The target is a bacterial GTPase.

Target sequence: MSLRESLKTIIQSVDGSLAAIIMAYDGIPIDEVTVEQSEFDMQLLSVEYATVLKEIKRAVDVIKMGDLEEVSISTSRTCVVVRILNDDLFTALIMSRDGNIGKGRYLLKLKSFEMLRELS

Starting nanobody, numbered sequentially along the chain like the target: QVQLQESGGGLVQAGGSLRLSCAVSGSSFRILSSDWYRQAPGKQRELVASLLFGGNTKYADSVKGRFTITRDNAKNTVYLQMNSLKPEDTAVYYCHAIVLLPDEGNRVKYYWGQGTQVTVSS

Backbone model:
């Protein structure tokens, strides 16, 4: 299954999904699927949240209590779940606030193994 | 180490065309994503076109329908075909790539070219 097909499966299976993106920590995507009717600036969100994620990863590495695996960021309007793929890449699922975050977290974790394998 | 080298810039009259090339060279690499950026004097660098891993393309609104990004995987070269050029397209154009390095534990790194000048006269 291709990277894009994995992202499409997540989007299609999780209610409230707005975008699923594989990206590097500079916020530039490797691949993505977005809902065309989204009202949010996904490029701005990606750049700003990737910057924050890079700092979280640095702090986790300094603390030395295991590797960063997941981060979620919830606001009054959106929820973003980030799943780390490796030292350089992560996948983000962006959802509306009323999206099924639990299913989103589960599917992102499950699909991360397939996506990482395709990038190896 | 990976190097990006742009070519194909120059002076062209409005309405004309140019094709920029970005040759990616080095030992043992895999291109995951390729982009063209541009920077006009006094302005911030802006994304012009992207070619994502799955083959999807993205374009700035100001160039849609006029510019086309492509890649020749056999030559490890990324192209930007620029048609119907306008004076507003005058800028230094930069190639950017996200690259996977198998010999460095599949690390992913970003590389920039040095830029090539495009000047569009009236």
């Amino acid at each position: 299954m291709s990277l894009r097909e994995s992202l499409k499966t997540i989007i299609q299976s999780v209610d409230g999904s707005l975008a699923a993106i594989i990206m590097a920590y500079d916020g530039i995507p490797i691949d993505e699927v977005t809902v065309e009717q989204s009202e949010f600036d996904m490029q701005l969100l990606s750049v700003e949240y990737a910057t924050v994620l890079k700092e979280i990863k640095r702090a986790v590495d300094v603390i030395k209590m295991g590797d960063l695996e997941e981060v979620s960021i919830s606001t009054s309007r959106t929820c973003v779940v980030v799943r780390i793929l490796n030292d350089d890449l992560f996948t983000a699922l962006i959802m509306s606030r009323d999206g099924n975050i639990g299913k989103g977290r589960y599917l992102l974790k499950l699909k991360s193994f397939e996506m990482l394998r395709e990038l190896s | 180490q990976v190097q990006l080298q742009e070519s194909g810039g120059g002076l062209v009259q409005a309405g004309g065309s140019l094709r920029l090339s970005c040759a990616v060279s080095g030992s043992s690499f895999r291109i995951l994503s390729s982009d063209w950026y541009r920077q006009a004097p006094g302005k911030q660098r802006e994304l012009v076109a992207s070619l994502l891993f799955g083959g999807n393309t993205k374009y700035a609104d100001s160039v849609k329908g006029r510019f086309t990004i492509t890649r020749d995987n056999a030559k490890n070269t990324v192209y930007l075909q620029m048609n119907s050029l306008k004076p507003e397209d005058t800028a230094v154009y930069y190639c950017h790539a996200i690259v996977l390095l198998p010999d460095e534990g599949n690390r992913v790194k970003y590389y920039w070219g040095q830029g090539t000048q495009v000047t569009v006269s009236s």

All structures and outcomes described here came from computational prediction, not from measurement.

## Candidate 1: position 30

Arg30→Val, in the nanobody's CDR1, was predicted to bind more weakly than the starting design, which remained the template. The arginine had only grazed target residues Glu118, Leu119 and Ser120, yet with valine no reliable complex was obtained. A polar side chain may suit this end of the target chain better.

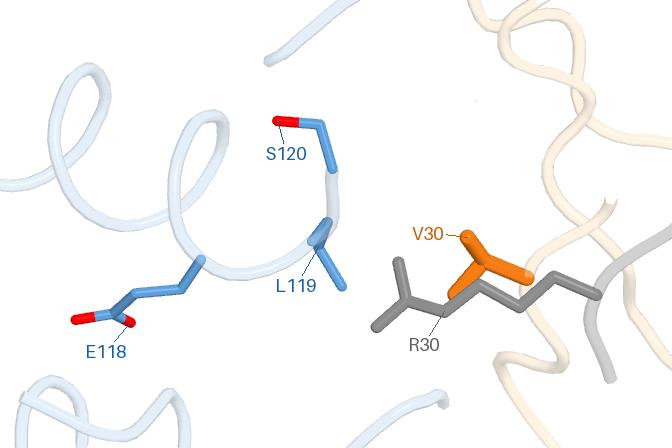
Arg30→Val is shown near Glu118, Leu119 and Ser120, with the old side chain gray, the new one orange and target residues blue. The close-ups each come from a single predicted structure, whose polar contacts are dashed; some don't hold up in repeat predictions, and the text doesn't count them.

## Candidate 2: position 100

The calculation favored Leu100→Met, in CDR3, and this candidate became the template. Leucine had scarcely reached the target's Leu119, whereas methionine settled against it. The longer, unbranched side chain probably closed a gap while keeping the contact hydrophobic.

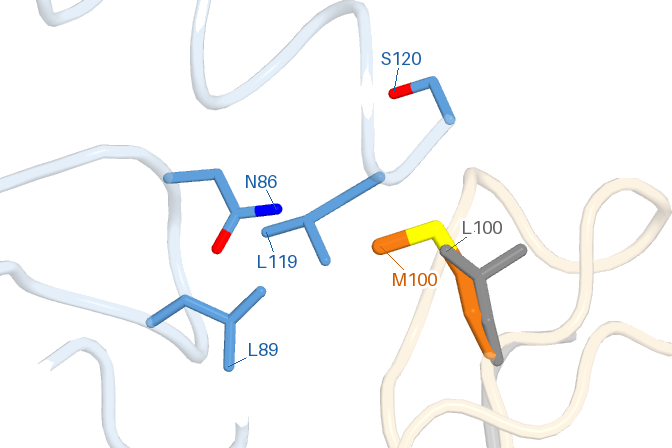
Leu100→Met is shown with target residues Asn86, Leu89, Leu119 and Ser120.

## Candidate 3: position 52

Leu52→Ala, in CDR2, was strongly disfavored and was not kept. Leucine had lain across the target's Pro29, Ile30, Asp31 and Glu32, where a loop runs into a strand. A methyl group presumably could not cover that surface, and the candidate had no dependable binding mode.

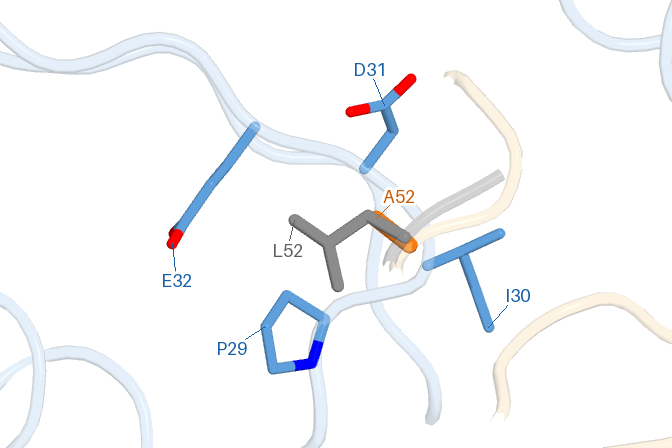
Leu52→Ala is shown with target residues Pro29, Ile30, Asp31 and Glu32.

## Candidate 4: positions 55 and 100

Gly55→Ser with Met100→Ala was predicted to bind much more weakly, so the template stood. Gly55 in CDR2 had just brushed the target's Arg4, while Met100 had rested on its Leu119. The candidate could not be placed with confidence. Lost hydrophobic contact or a constrained CDR2 turn could each have been responsible.

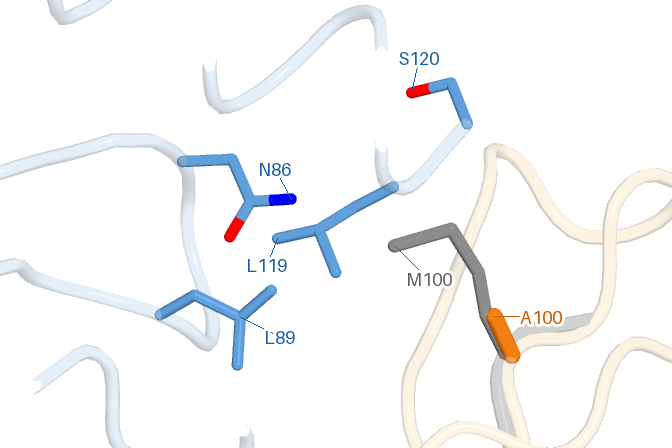
Met100→Ala, laid onto the earlier design's pose, is shown with target residues Asn86, Leu89, Leu119 and Ser120.

## Candidate 5: position 33

The calculation strongly disfavored Ser33→Ile, in CDR1, and serine was retained. It had made only marginal contact with the target's Pro29 and Ile30. Despite those nonpolar neighbors, isoleucine gave no convincing complex, perhaps because it branches close to the backbone and cannot form side-chain hydrogen bonds.

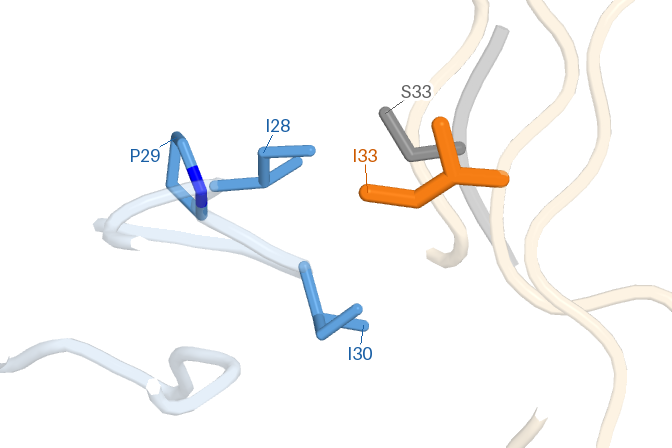
Ser33→Ile is shown with target residues Ile28, Pro29 and Ile30.

## Candidate 6: position 53

Phe53→Ser, in CDR2, left predicted binding about the same, and the template kept phenylalanine. The ring had touched the target's Leu3, Ile30 and Leu119. Serine retained the Ile30 contact, including a hydrogen bond between the two backbones, and added a bond to the target's Asp31.

Elsewhere, the nanobody's Tyr37 and His96 reached target Ile28, and His96 bonded to target Asp26. Its Leu52 lost contact with target Pro29 and Ile30, and its Arg30 lost a bond to target Ser120. These gains and losses apparently balanced.

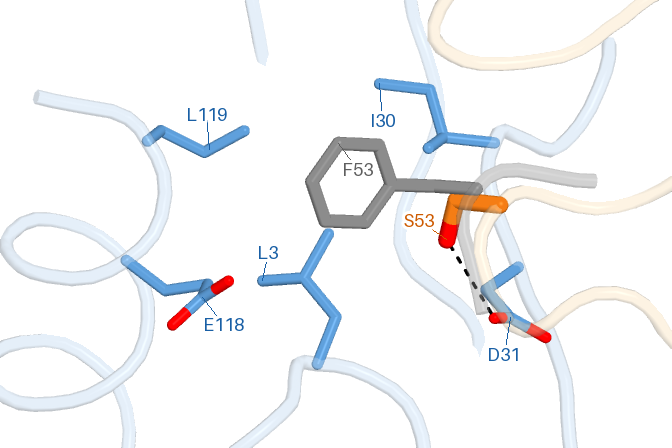
Phe53→Ser is shown with target residues Leu3, Ile30, Asp31, Glu118 and Leu119.

## Candidate 7: positions 55 and 108

Together, Gly55→Arg and Val108→Pro were predicted to weaken binding greatly, and both were discarded. Val108 in CDR3 had nestled against the target's Asp88 and Leu89 and bonded to Asp88 through its backbone. Proline lacks an amide hydrogen and might have broken that bond, while arginine at 55 might have been repelled by the target's nearby Arg4. No trustworthy structure emerged, and the two effects could not be separated.

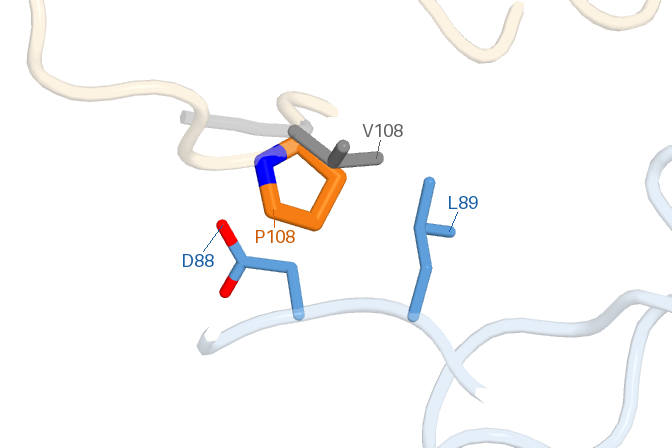
Val108→Pro, laid onto the earlier design's pose, is shown with target residues Asp88 and Leu89.

## Candidate 8: position 106

With Asn106→Leu, in CDR3, the nanobody was predicted to bind more tightly, making this the new template. Asparagine had only skimmed the target's Asn86, Asp88 and Ser120. Leucine met Leu116 on a target helix, and its backbone bonded to Asn86. The nanobody's Leu32 and Met100 also gained contacts with target Leu119 and Ser120, respectively, suggesting a closer fit around the helix end.

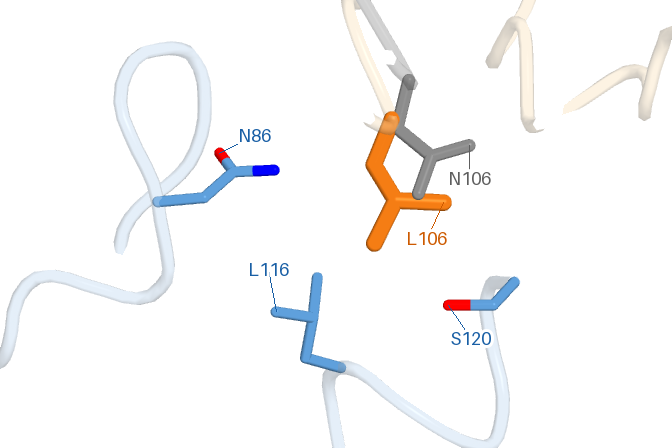
Asn106→Leu is shown with target residues Asn86, Leu116 and Ser120.

## Candidate 9: positions 33 and 54

Ser33→Arg combined with Gly54→Ser was strongly favored, and both replacements entered the template. Where Ser33 had made little contact, arginine lay along the target's Ile28 and donated a hydrogen bond to the backbone of its Pro29. In CDR2, Ser54 kept glycine's backbone bond to target Asp31, added a side-chain bond to it and touched target Arg4. The nanobody's Leu52 lost its contact with Pro29. Both new side chains found polar partners, but neither could be credited alone.

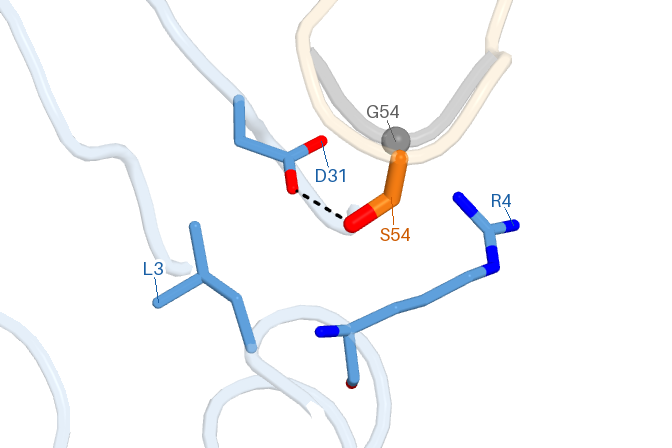
Gly54→Ser is shown with target residues Leu3, Arg4 and Asp31.

## Candidate 10: positions 53 and 110

Phe53→Trp with Tyr110→Thr was disfavored, leaving the template unchanged. Tryptophan preserved phenylalanine's contacts and extended to the target's Glu118, while the nanobody's Arg30 lost its bond to that residue's backbone. In CDR3, Tyr110 had bonded to target Asp26 and leaned on target Ile28, but threonine made no lasting contact. Its shorter reach was a plausible cause, although tryptophan may have contributed.

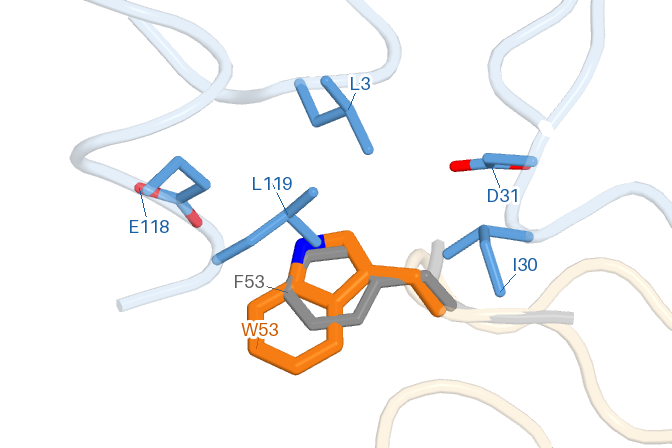
Phe53→Trp is shown with target residues Leu3, Ile30, Asp31, Glu118 and Leu119.

## Candidate 11: positions 30 and 98

Predicted binding hardly changed with Arg30→Asn and Ile98→Val, and neither was adopted. Arginine had bonded to the target backbone at Glu118 and Ser120, and asparagine did so at Leu119 instead. In CDR3, valine kept isoleucine's contact with target Ile30 but no longer reached Ile28.

The nanobody's Tyr110 lost its bond to target Asp26. In apparent compensation, its Arg33 formed a salt bridge with Asp26 and bonded to the Ile28 backbone, and its Leu32 reached target Leu89.

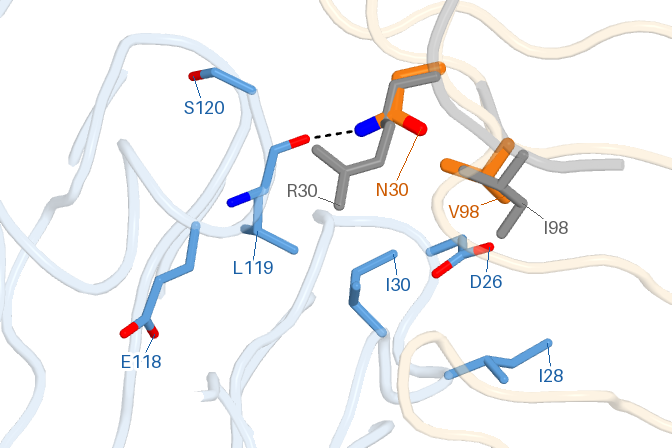
Arg30→Asn and Ile98→Val are shown with target residues Asp26, Ile28, Ile30, Glu118, Leu119 and Ser120.

## Candidate 12: position 53

Much weaker binding was predicted for Phe53→Val, and phenylalanine stayed. Valine held the backbone bond to the target's Ile30 but fell short of its Leu3 and Leu119, and the nanobody's Leu32 also lost Leu119. Size alone was no explanation, since serine had been tolerated on an earlier template. Valine may have given up the ring's contacts without supplying serine's compensating bond to target Asp31.

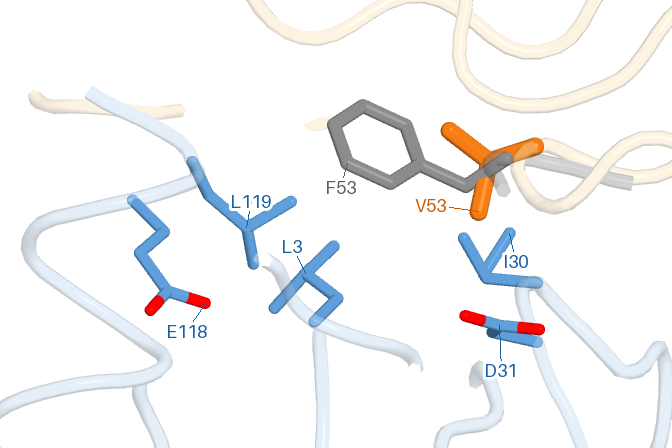
Phe53→Val is shown with target residues Leu3, Ile30, Asp31, Glu118 and Leu119.

## Candidate 13: position 33

Arg33→Lys was strongly disfavored by the calculation and was set aside. Lysine kept the positive charge and the contact with the target's Ile28, but lost the hydrogen bond to the Pro29 backbone. The reach and geometry of the guanidinium group therefore seemed to matter more than charge alone.

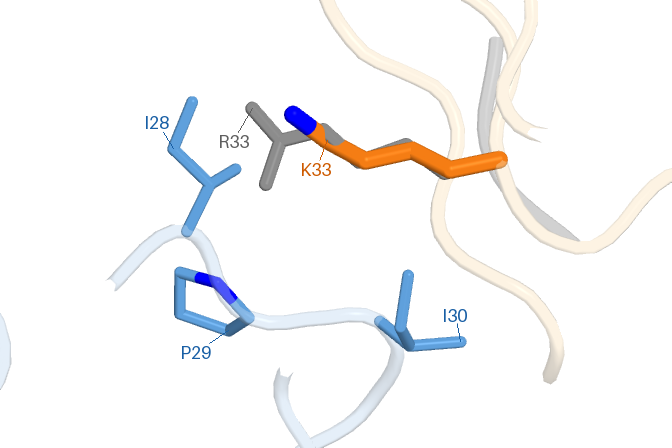
Arg33→Lys is shown with target residues Ile28, Pro29 and Ile30.

## Candidate 14: position 32

Leu32→Lys, in CDR1, was predicted to bind far more weakly and was not carried forward. Like leucine, lysine touched the target's Ile30 and Leu119, and it even bonded to the Leu119 backbone. Neighboring contacts shifted, with the nanobody's Arg30 losing its bond to target Glu118. These changes did not clearly explain so large a drop, but placing a charge between hydrophobic side chains was probably costly.

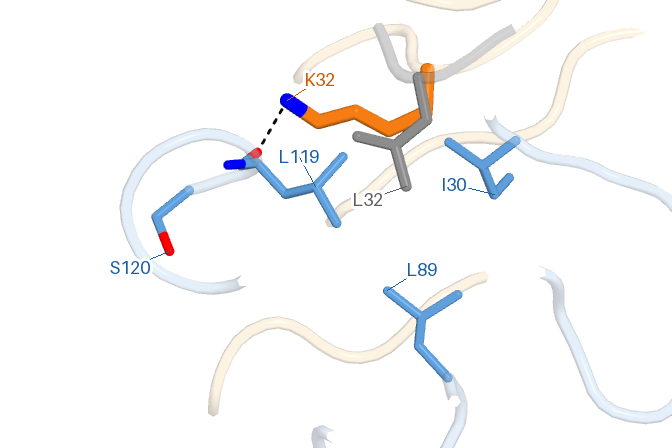
Leu32→Lys is shown with target residues Ile30, Leu89, Leu119 and Ser120.

## Candidate 15: positions 33 and 58

The calculation strongly disfavored Arg33→Trp with Lys58→Val, and the template was retained. The pair removed both the arginine that had bonded to the target's Pro29 backbone and the CDR2 lysine that had formed a salt bridge with its Glu32. No credible complex resulted, and either loss, or tryptophan's bulk, might have been the cause.

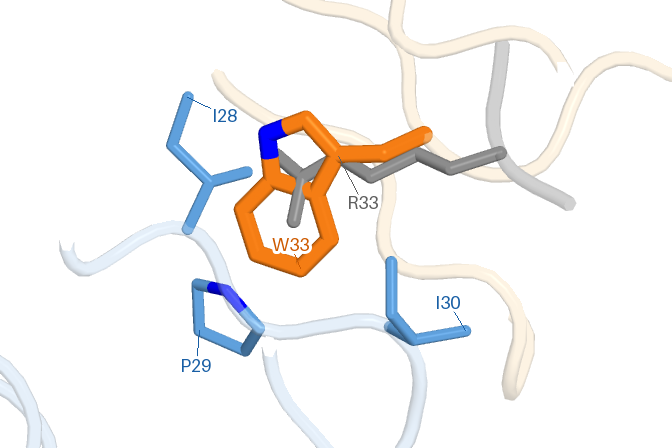
Arg33→Trp is shown with target residues Ile28, Pro29 and Ile30.

## The resulting design

Candidate 9 was the best overall, carrying Ser33→Arg, Gly54→Ser, Leu100→Met and Asn106→Leu. It was predicted to bind much more tightly than the starting nanobody, with a confidently modelled interface.

Final sequence: QVQLQESGGGLVQAGGSLRLSCAVSGSSFRILRSDWYRQAPGKQRELVASLLFSGNTKYADSVKGRFTITRDNAKNTVYLQMNSLKPEDTAVYYCHAIVMLPDEGLRVKYYWGQGTQVTVSS

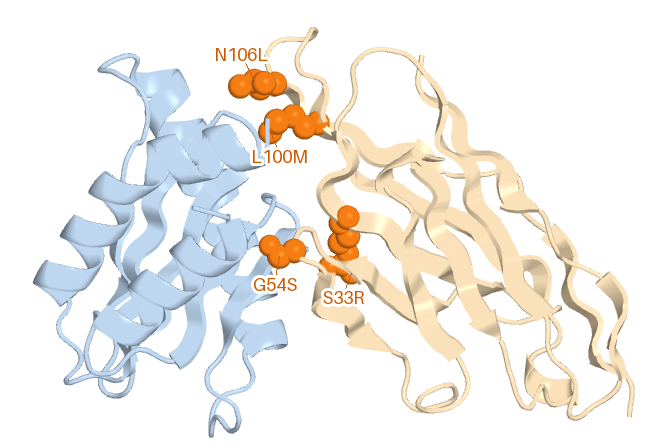
The whole final complex is shown with the target pale blue, the nanobody pale orange and the side chains that differ from the start as orange spheres.

## What the predictions favored

The predictions favored hydrophobic cover around the target's Ile28, Ile30 and Leu119, supplied by the nanobody's Leu32, Leu52, Phe53, Ile98 and Met100. Leucine was also preferred to asparagine at 106. Position 53 paired its backbone with target Ile30 and accepted phenylalanine or, on an earlier template, serine.

Around this core, the favored design placed polar groups precisely: Arg33 toward the target's Pro29 backbone, Ser54 toward its Asp31, and a hydrogen-bond donor at 30 toward its C-terminal backbone. The nanobody's Lys58 and Arg107 formed salt bridges with target Glu32 and Asp88, while its Val108 and Tyr110 bonded to Asp88 and Asp26. None of these four was tested alone.

The calculation argued against valine at 30 or 53, lysine at 32, isoleucine or lysine at 33, and alanine at 52. Replacing Gly55, shortening Met100 or Tyr110, introducing Trp33, Trp53 or Pro108, and removing Lys58 were disfavored only in pairs, so those warnings were less certain.